Tuning a nanobody against a chlamydial DUF5610 protein

The target is a DUF5610 domain-containing protein from an unclassified member of the Chlamydiota, possibly just one domain of it. The site is a helical surface mixing hydrophobic, polar and charged side chains.

Target: MTDGVRGSGPIHPDDKKMYEQEYKQGANLFQKALRQYQKSDNTFQQAEFKDVMHRALGVMNDSAQGLIRKDLEAKNQQIQKDFDTFQQFPEDPDTIKQLNKDLDDARHSLGG

Starting nanobody: EVQLVESGGGLVQAGGSLRLSCVASGITLSDDFNAWYRQPPGNERDWVATILDGITYYADSVKGRFTVSRDNAKNTLYLQMNSLEPEDTATYYCWDYDERIWGQGTLVTVSS

Numbering is sequential along each chain, not by antibody convention. Nothing here is measured in a lab: structures and outcomes alike are computed. Each trial changes the nanobody and is compared with the incumbent, the best design so far.

1. Y97H changes a CDR3 tyrosine that packs against the target's Glu22, Val59 and Asp62 and hydrogen-bonds to Asp62. Predicted engagement intensifies greatly, and this becomes the incumbent. His97 keeps those contacts and adds a hydrogen bond to Glu22. The compact ring, with its two nitrogens, probably fits better between the two carboxylates.

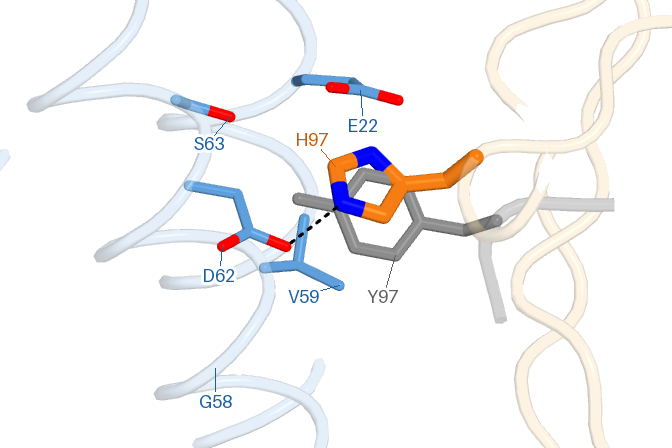
Y97H beside the target's Glu22, Val59 and Asp62, with the old side chain gray, the new one orange and target residues blue. The close-ups each come from a single predicted structure, whose polar contacts are dashed; the discussion ignores those that don't recur across predictions.

2. L52D/D53L/E99D comes next. In CDR2, Leu52 lies against the target's Leu29, Val52, Arg55 and Ala56, while Asp53 touches its Val52 and sits near its like-charged Asp51. Glu99 has no steady contact. The variant is the stronger predicted binder and takes over. Asp52 forms a salt bridge with Arg55, Leu53 packs against Glu48 and Val52, and Asp99 stays clear. Moving the acid from a repulsive neighbor to an attractive one plausibly helps, though no change is isolated.

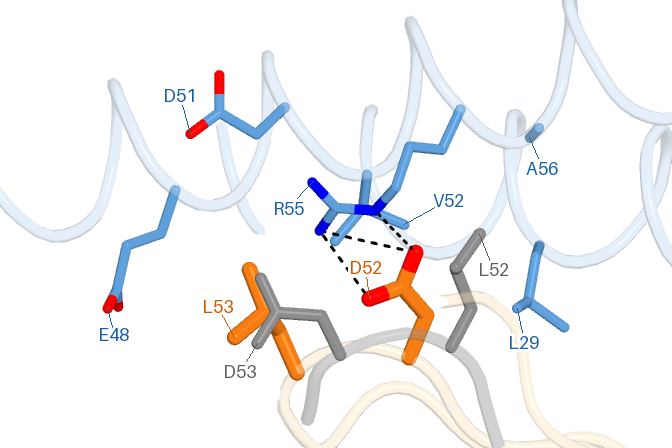
L52D/D53L with the target's Glu48, Asp51, Val52 and Arg55.

3. R100E reverses the charge of a CDR3 arginine that only grazes the target's Asp62. With it in place, predicted binding is far weaker, and the incumbent stays. The variant cannot be placed confidently on the target. A positive charge likely suits this acidic neighborhood more than the light contact suggests.

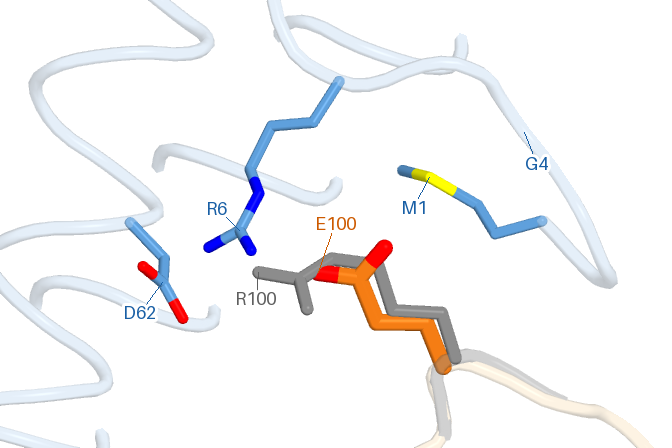
R100E laid onto the incumbent's pose, near the target's Arg6 and Asp62.

4. D32S/I51P/W95Y alters three loops. Asp32 has no steady partner, Ile51 brushes the target's Leu29, and Trp95 rests on its Met18 and hydrogen-bonds to Glu22. Engagement likely fades sharply, so the set is dropped. No reliable pose emerges. Proline could distort the strand leading into the CDR2 turn, but any of the three may contribute.

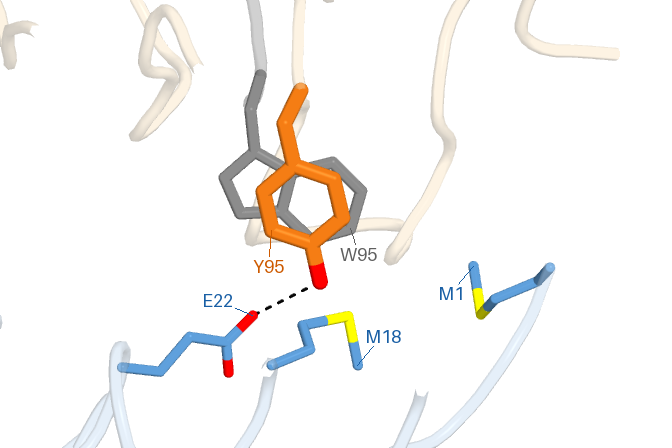
W95Y with the target's Met18 and Glu22.

5. D31E/D32E/I51M involves peripheral positions: Asp31 skims the target's Arg55, Asp32 has no regular contact, and Ile51 brushes Leu29. The variant is predicted to be neither stronger nor weaker and is not kept. The new side chains stay just as uninvolved, which probably explains the tolerance.

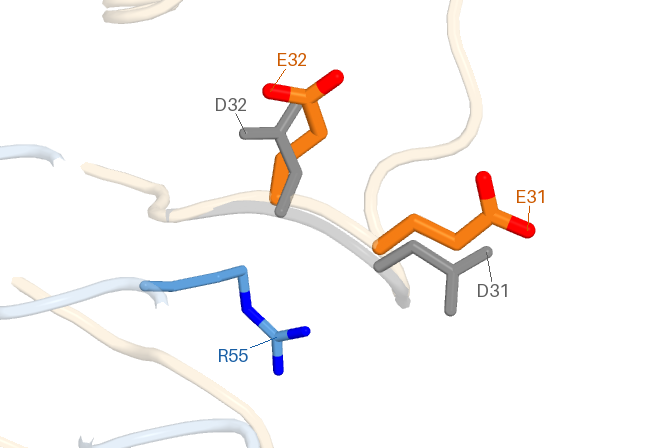
D31E/D32E near the target's Arg55.

6. F33A/D52Y/R100E replaces CDR1's Phe33, which covers the target's Gln25, Gly26, Leu29 and Val59, along with Asp52, paired with Arg55, and Arg100, grazing Asp62. Modelled binding is much weaker than the incumbent's, and the changes are discarded. The pose is uncertain. R100E alone already does this much, so the other two cannot be judged.

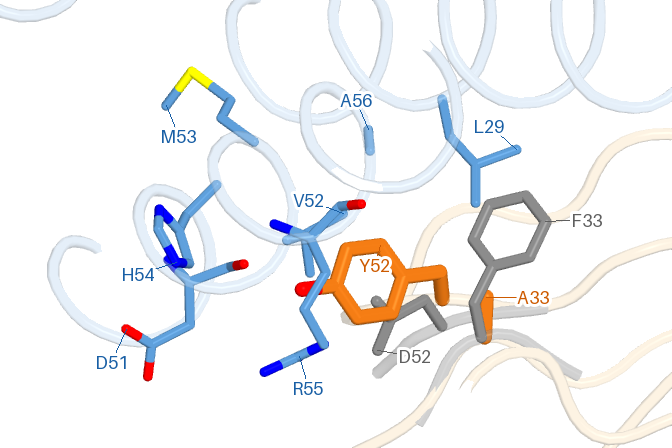
D52Y and F33A laid onto the incumbent's pose, with the target's Leu29, Val52 and Arg55.

7. G54T/Y57D changes CDR2. Gly54 has no steady contact, while Tyr57 lies across the target's Gln25, Asn28, Leu29 and Lys32, hydrogen-bonding to Asn28. Engagement likely intensifies, making this the incumbent. Asp57 retains the Asn28 bond and adds a salt bridge to Lys32, while Thr54 just reaches Phe49. The binder's Thr56 also gains a backbone hydrogen bond to Lys32. The charge pair is the likelier cause, although both changes arrive together.

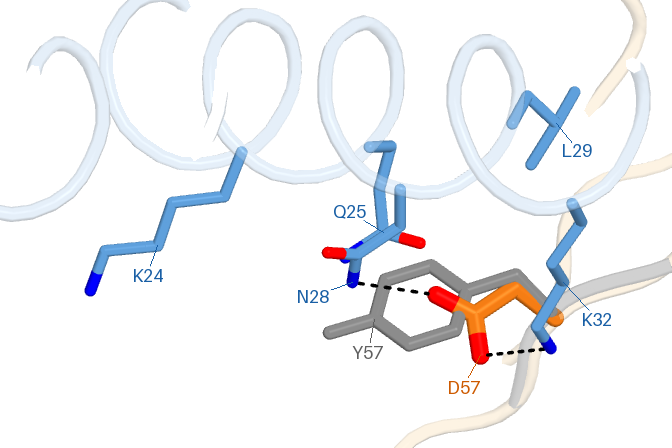
Y57D with the target's Gln25, Asn28, Leu29 and Lys32.

8. D57T replaces the aspartate that bonds to the target's Asn28 and Lys32. The variant is by far the weaker predicted binder and is set aside. Thr57 only packs against Leu29, and the binder's Asp46, Thr50 and Leu53 each lose a contact. Threonine's short, neutral side chain apparently cannot serve either polar partner.

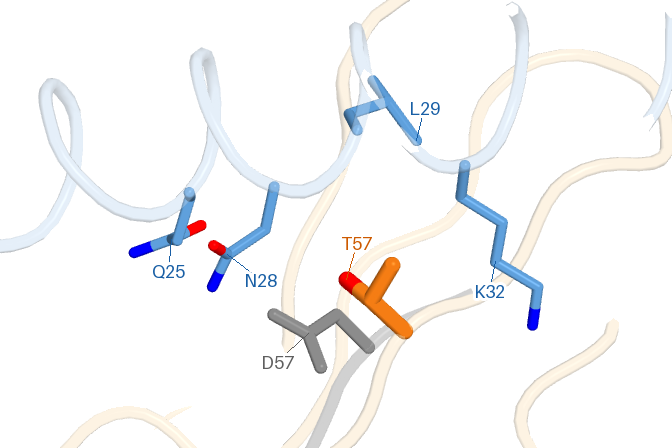
D57T with the target's Asn28, Leu29 and Lys32.

9. L53H/D57T changes Leu53, which packs against the target's Glu48, Phe49 and Val52, and again Asp57, partner of Asn28 and Lys32. Predicted binding is far weaker, so the incumbent holds. His53 misses Phe49, and Thr57 again touches only Leu29. D57T is enough to explain the loss, leaving histidine's effect unclear.

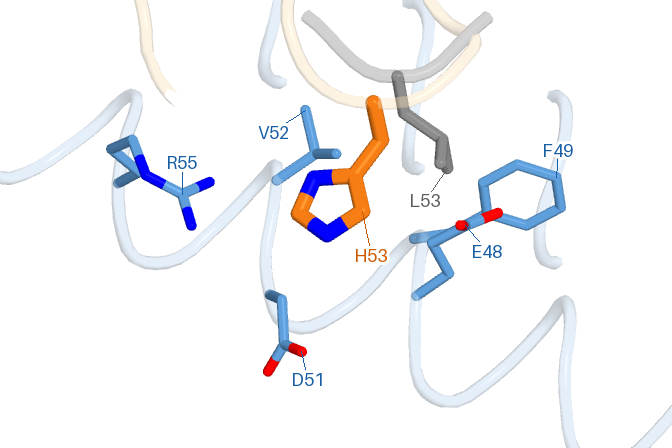
L53H with the target's Glu48, Phe49 and Val52.

10. L53I swaps the leucine on the target's Glu48, Phe49 and Val52 for its isomer. Engagement likely remains steady, and leucine stays. Ile53 keeps Glu48 and Val52 but not Phe49, suggesting that this last contact is dispensable.

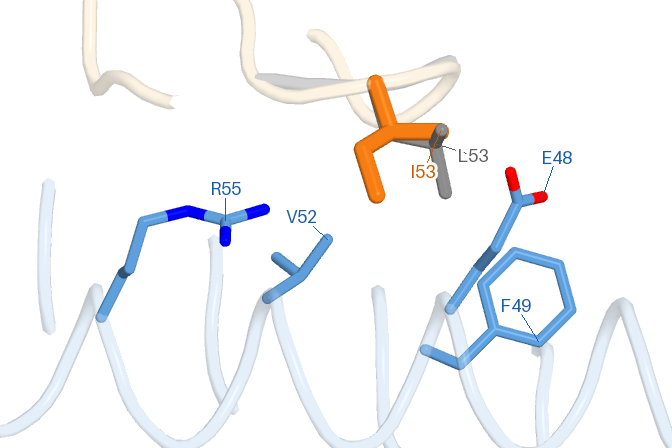
L53I against the target's Glu48, Phe49 and Val52.

11. D57N turns the acid that meets the target's Asn28 and Lys32 into an amide. The variant is the weaker predicted binder and is not adopted. Asn57 hydrogen-bonds to Gln25 and Lys32, but the salt bridge and Asn28 bond are gone. Since the shape hardly changes, charge probably matters, and the remaining hydrogen bonds may explain why it costs less than threonine.

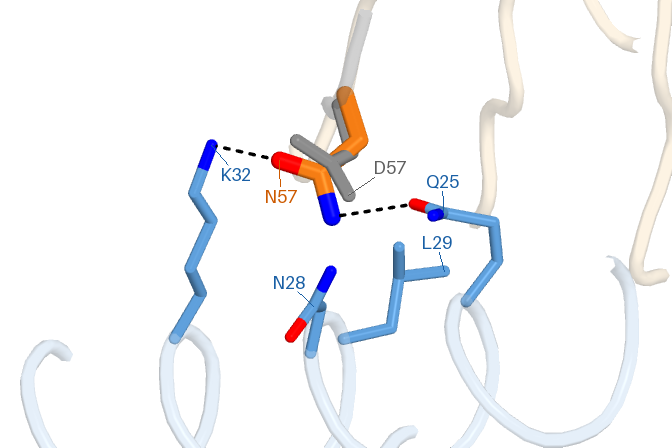
D57N with the target's Gln25, Asn28 and Lys32.

12. F33M/W95F changes Phe33, over the target's Gln25, Gly26, Leu29 and Val59, and Trp95, which meets Met18 and Glu22. Computed binding is about the same, so the incumbent remains. Met33 packs against Leu29, Ala56 and Val59, while Phe95 only skims Glu22. The binder's His97 and Arg100 let go of Asp62, but His97 gains contacts with Glu22 and Gln25. The retained hydrophobic cover and these new contacts may offset the losses.

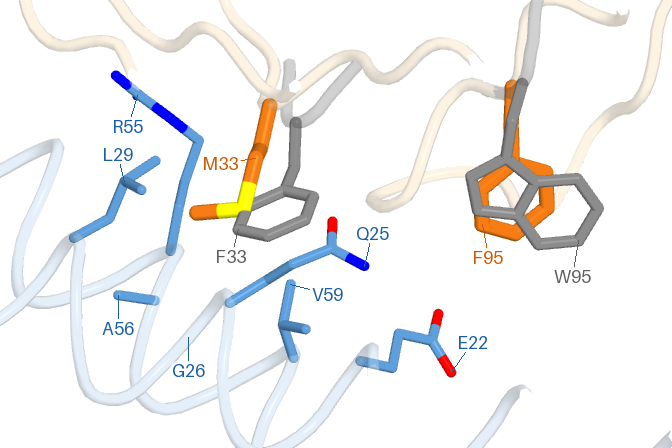
F33M/W95F with the target's Glu22, Leu29, Ala56 and Val59.

13. L53Y/I55N changes Leu53, on the target's Glu48, Phe49 and Val52, and Ile55, nestled among its Leu29, Lys32, Ala33, Gln36, Phe49 and Val52. Engagement likely fades steeply, and neither change is kept. Tyr53 misses Phe49, and Asn55 is left with Val52 and a hydrogen bond to Gln36. The framework's Asp46 also loses its bonds to the target's Lys17 and Gln21. A polar amide in a largely hydrophobic pocket is my main suspect, though tyrosine may share the blame.

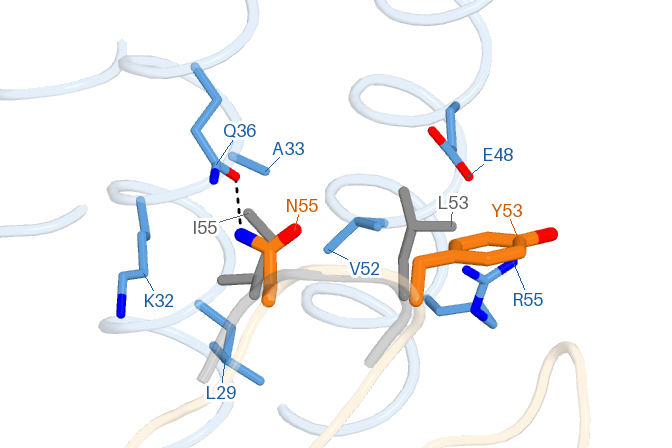
I55N/L53Y with the target's Leu29, Gln36, Glu48 and Val52.

14. F33Y/I51L/R100W alters Phe33, on the target's patch around Leu29 and Val59, Ile51, brushing Leu29, and Arg100, which in this incumbent forms a salt bridge with Asp62. The variant is predicted to be much the weaker binder and is dropped. With no trustworthy pose, I can only suggest the lost positive charge or a hydroxyl crowding that patch.

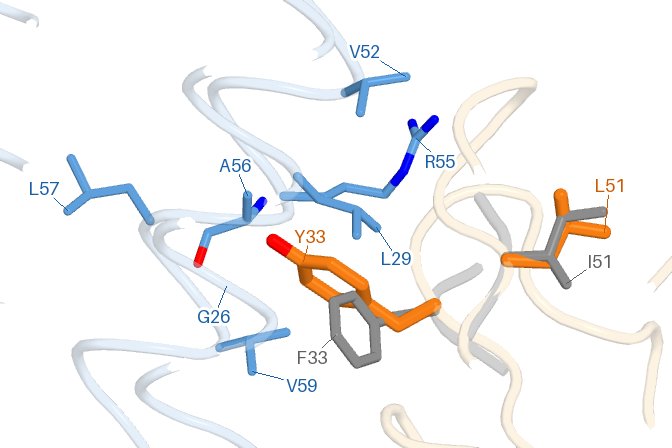
F33Y/I51L laid onto the incumbent's pose, with the target's Gly26, Leu29 and Val59.

15. D57N/R100F changes Asp57, bonded to the target's Asn28 and Lys32, and Arg100, paired with its Asp62. Predicted binding is far weaker, and the incumbent stands. No dependable pose is found. D57N alone costs less, so replacing arginine with an uncharged ring likely adds to the loss.

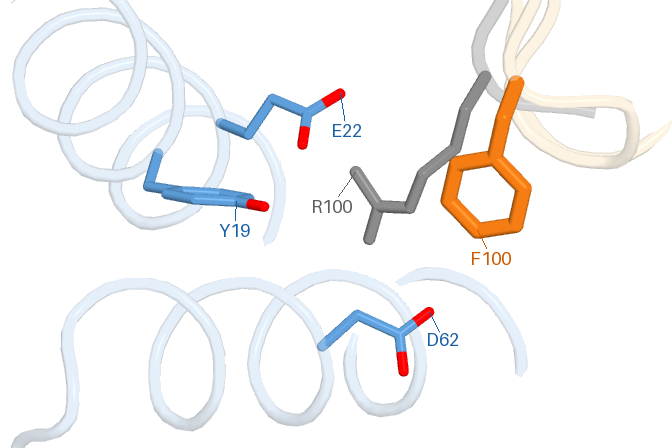
R100F laid onto the incumbent's pose, near the target's Tyr19, Glu22 and Asp62.

16. I55E/D57H/R100V replaces Ile55, in the pocket by the target's Leu29 and Phe49, plus Asp57 and Arg100, the partners of Lys32 and Asp62. Engagement likely falls a long way, so nothing carries forward. The binding mode is unresolved. A charge in the pocket and the removal of both ion pairs could each contribute.

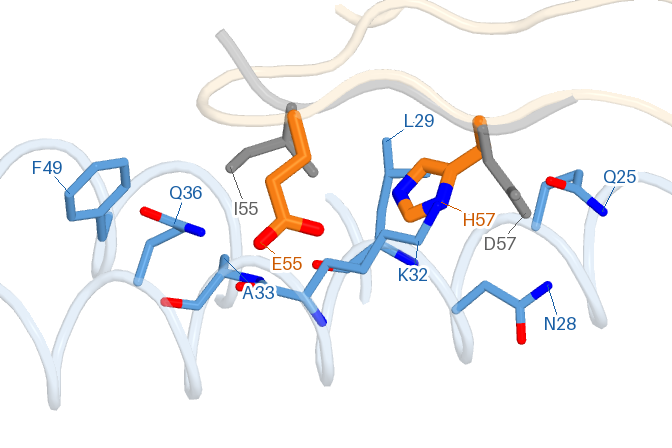
I55E/D57H laid onto the incumbent's pose, with the target's Asn28, Leu29, Lys32 and Phe49.

17. D31E/I55L changes Asp31, which skims the target's Arg55, and the pocket-filling Ile55. The variant is predicted to match the incumbent, which stays. Glu31 remains marginal, and Leu55 packs against the target's Lys32, Ala33 and Phe49. Hydrophobic bulk seems to matter more here than exact branching.

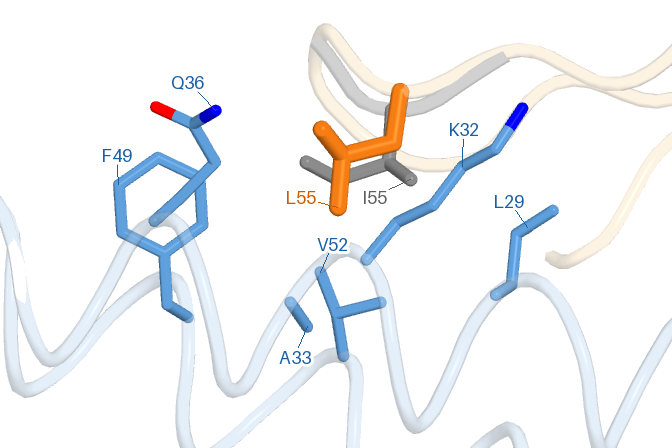
I55L with the target's Lys32, Ala33 and Phe49.

The best design is the one from trial 7, carrying L52D/D53L/G54T/Y57D/Y97H/E99D. It has a confidently modelled interface and is predicted to bind far better than the start.

Final nanobody: EVQLVESGGGLVQAGGSLRLSCVASGITLSDDFNAWYRQPPGNERDWVATIDLTITDYADSVKGRFTVSRDNAKNTLYLQMNSLEPEDTATYYCWDHDDRIWGQGTLVTVSS

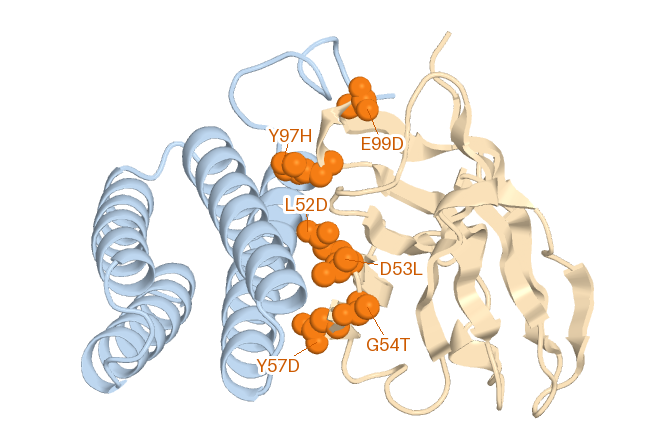
The final complex, with the target pale blue, the binder pale orange and side chains that differ from the start as orange spheres.

For this target, the predictions favor a hydrophobic center flanked by matched charges. On the binder, position 33 (Phe, or Met as tested alongside W95F) covers the target's Leu29 and Val59. Leu or Ile at 53 lies on its Val52, and Ile or Leu at 55 fills the pocket by Ala33 and Phe49.

Around that center, they favor Asp57 facing the target's Lys32 and Asn28, His97 between Glu22 and Asp62, and Arg100 near Asp62, although the Arg100 salt bridge itself can lapse without predicted cost. Asp52 facing Arg55 fits too, but is never tested alone. Binder residues 44 to 47, Trp95 and Trp102 extend the interface over the target's Lys17 to Gln25, while positions 31, 32 and 51 tolerate conservative changes.

The predictions argue most clearly against neutralizing Asp57 or replacing Arg100, especially with an acid. Polar side chains at 55 and proline at 51 also look risky, though that evidence comes only from combined changes.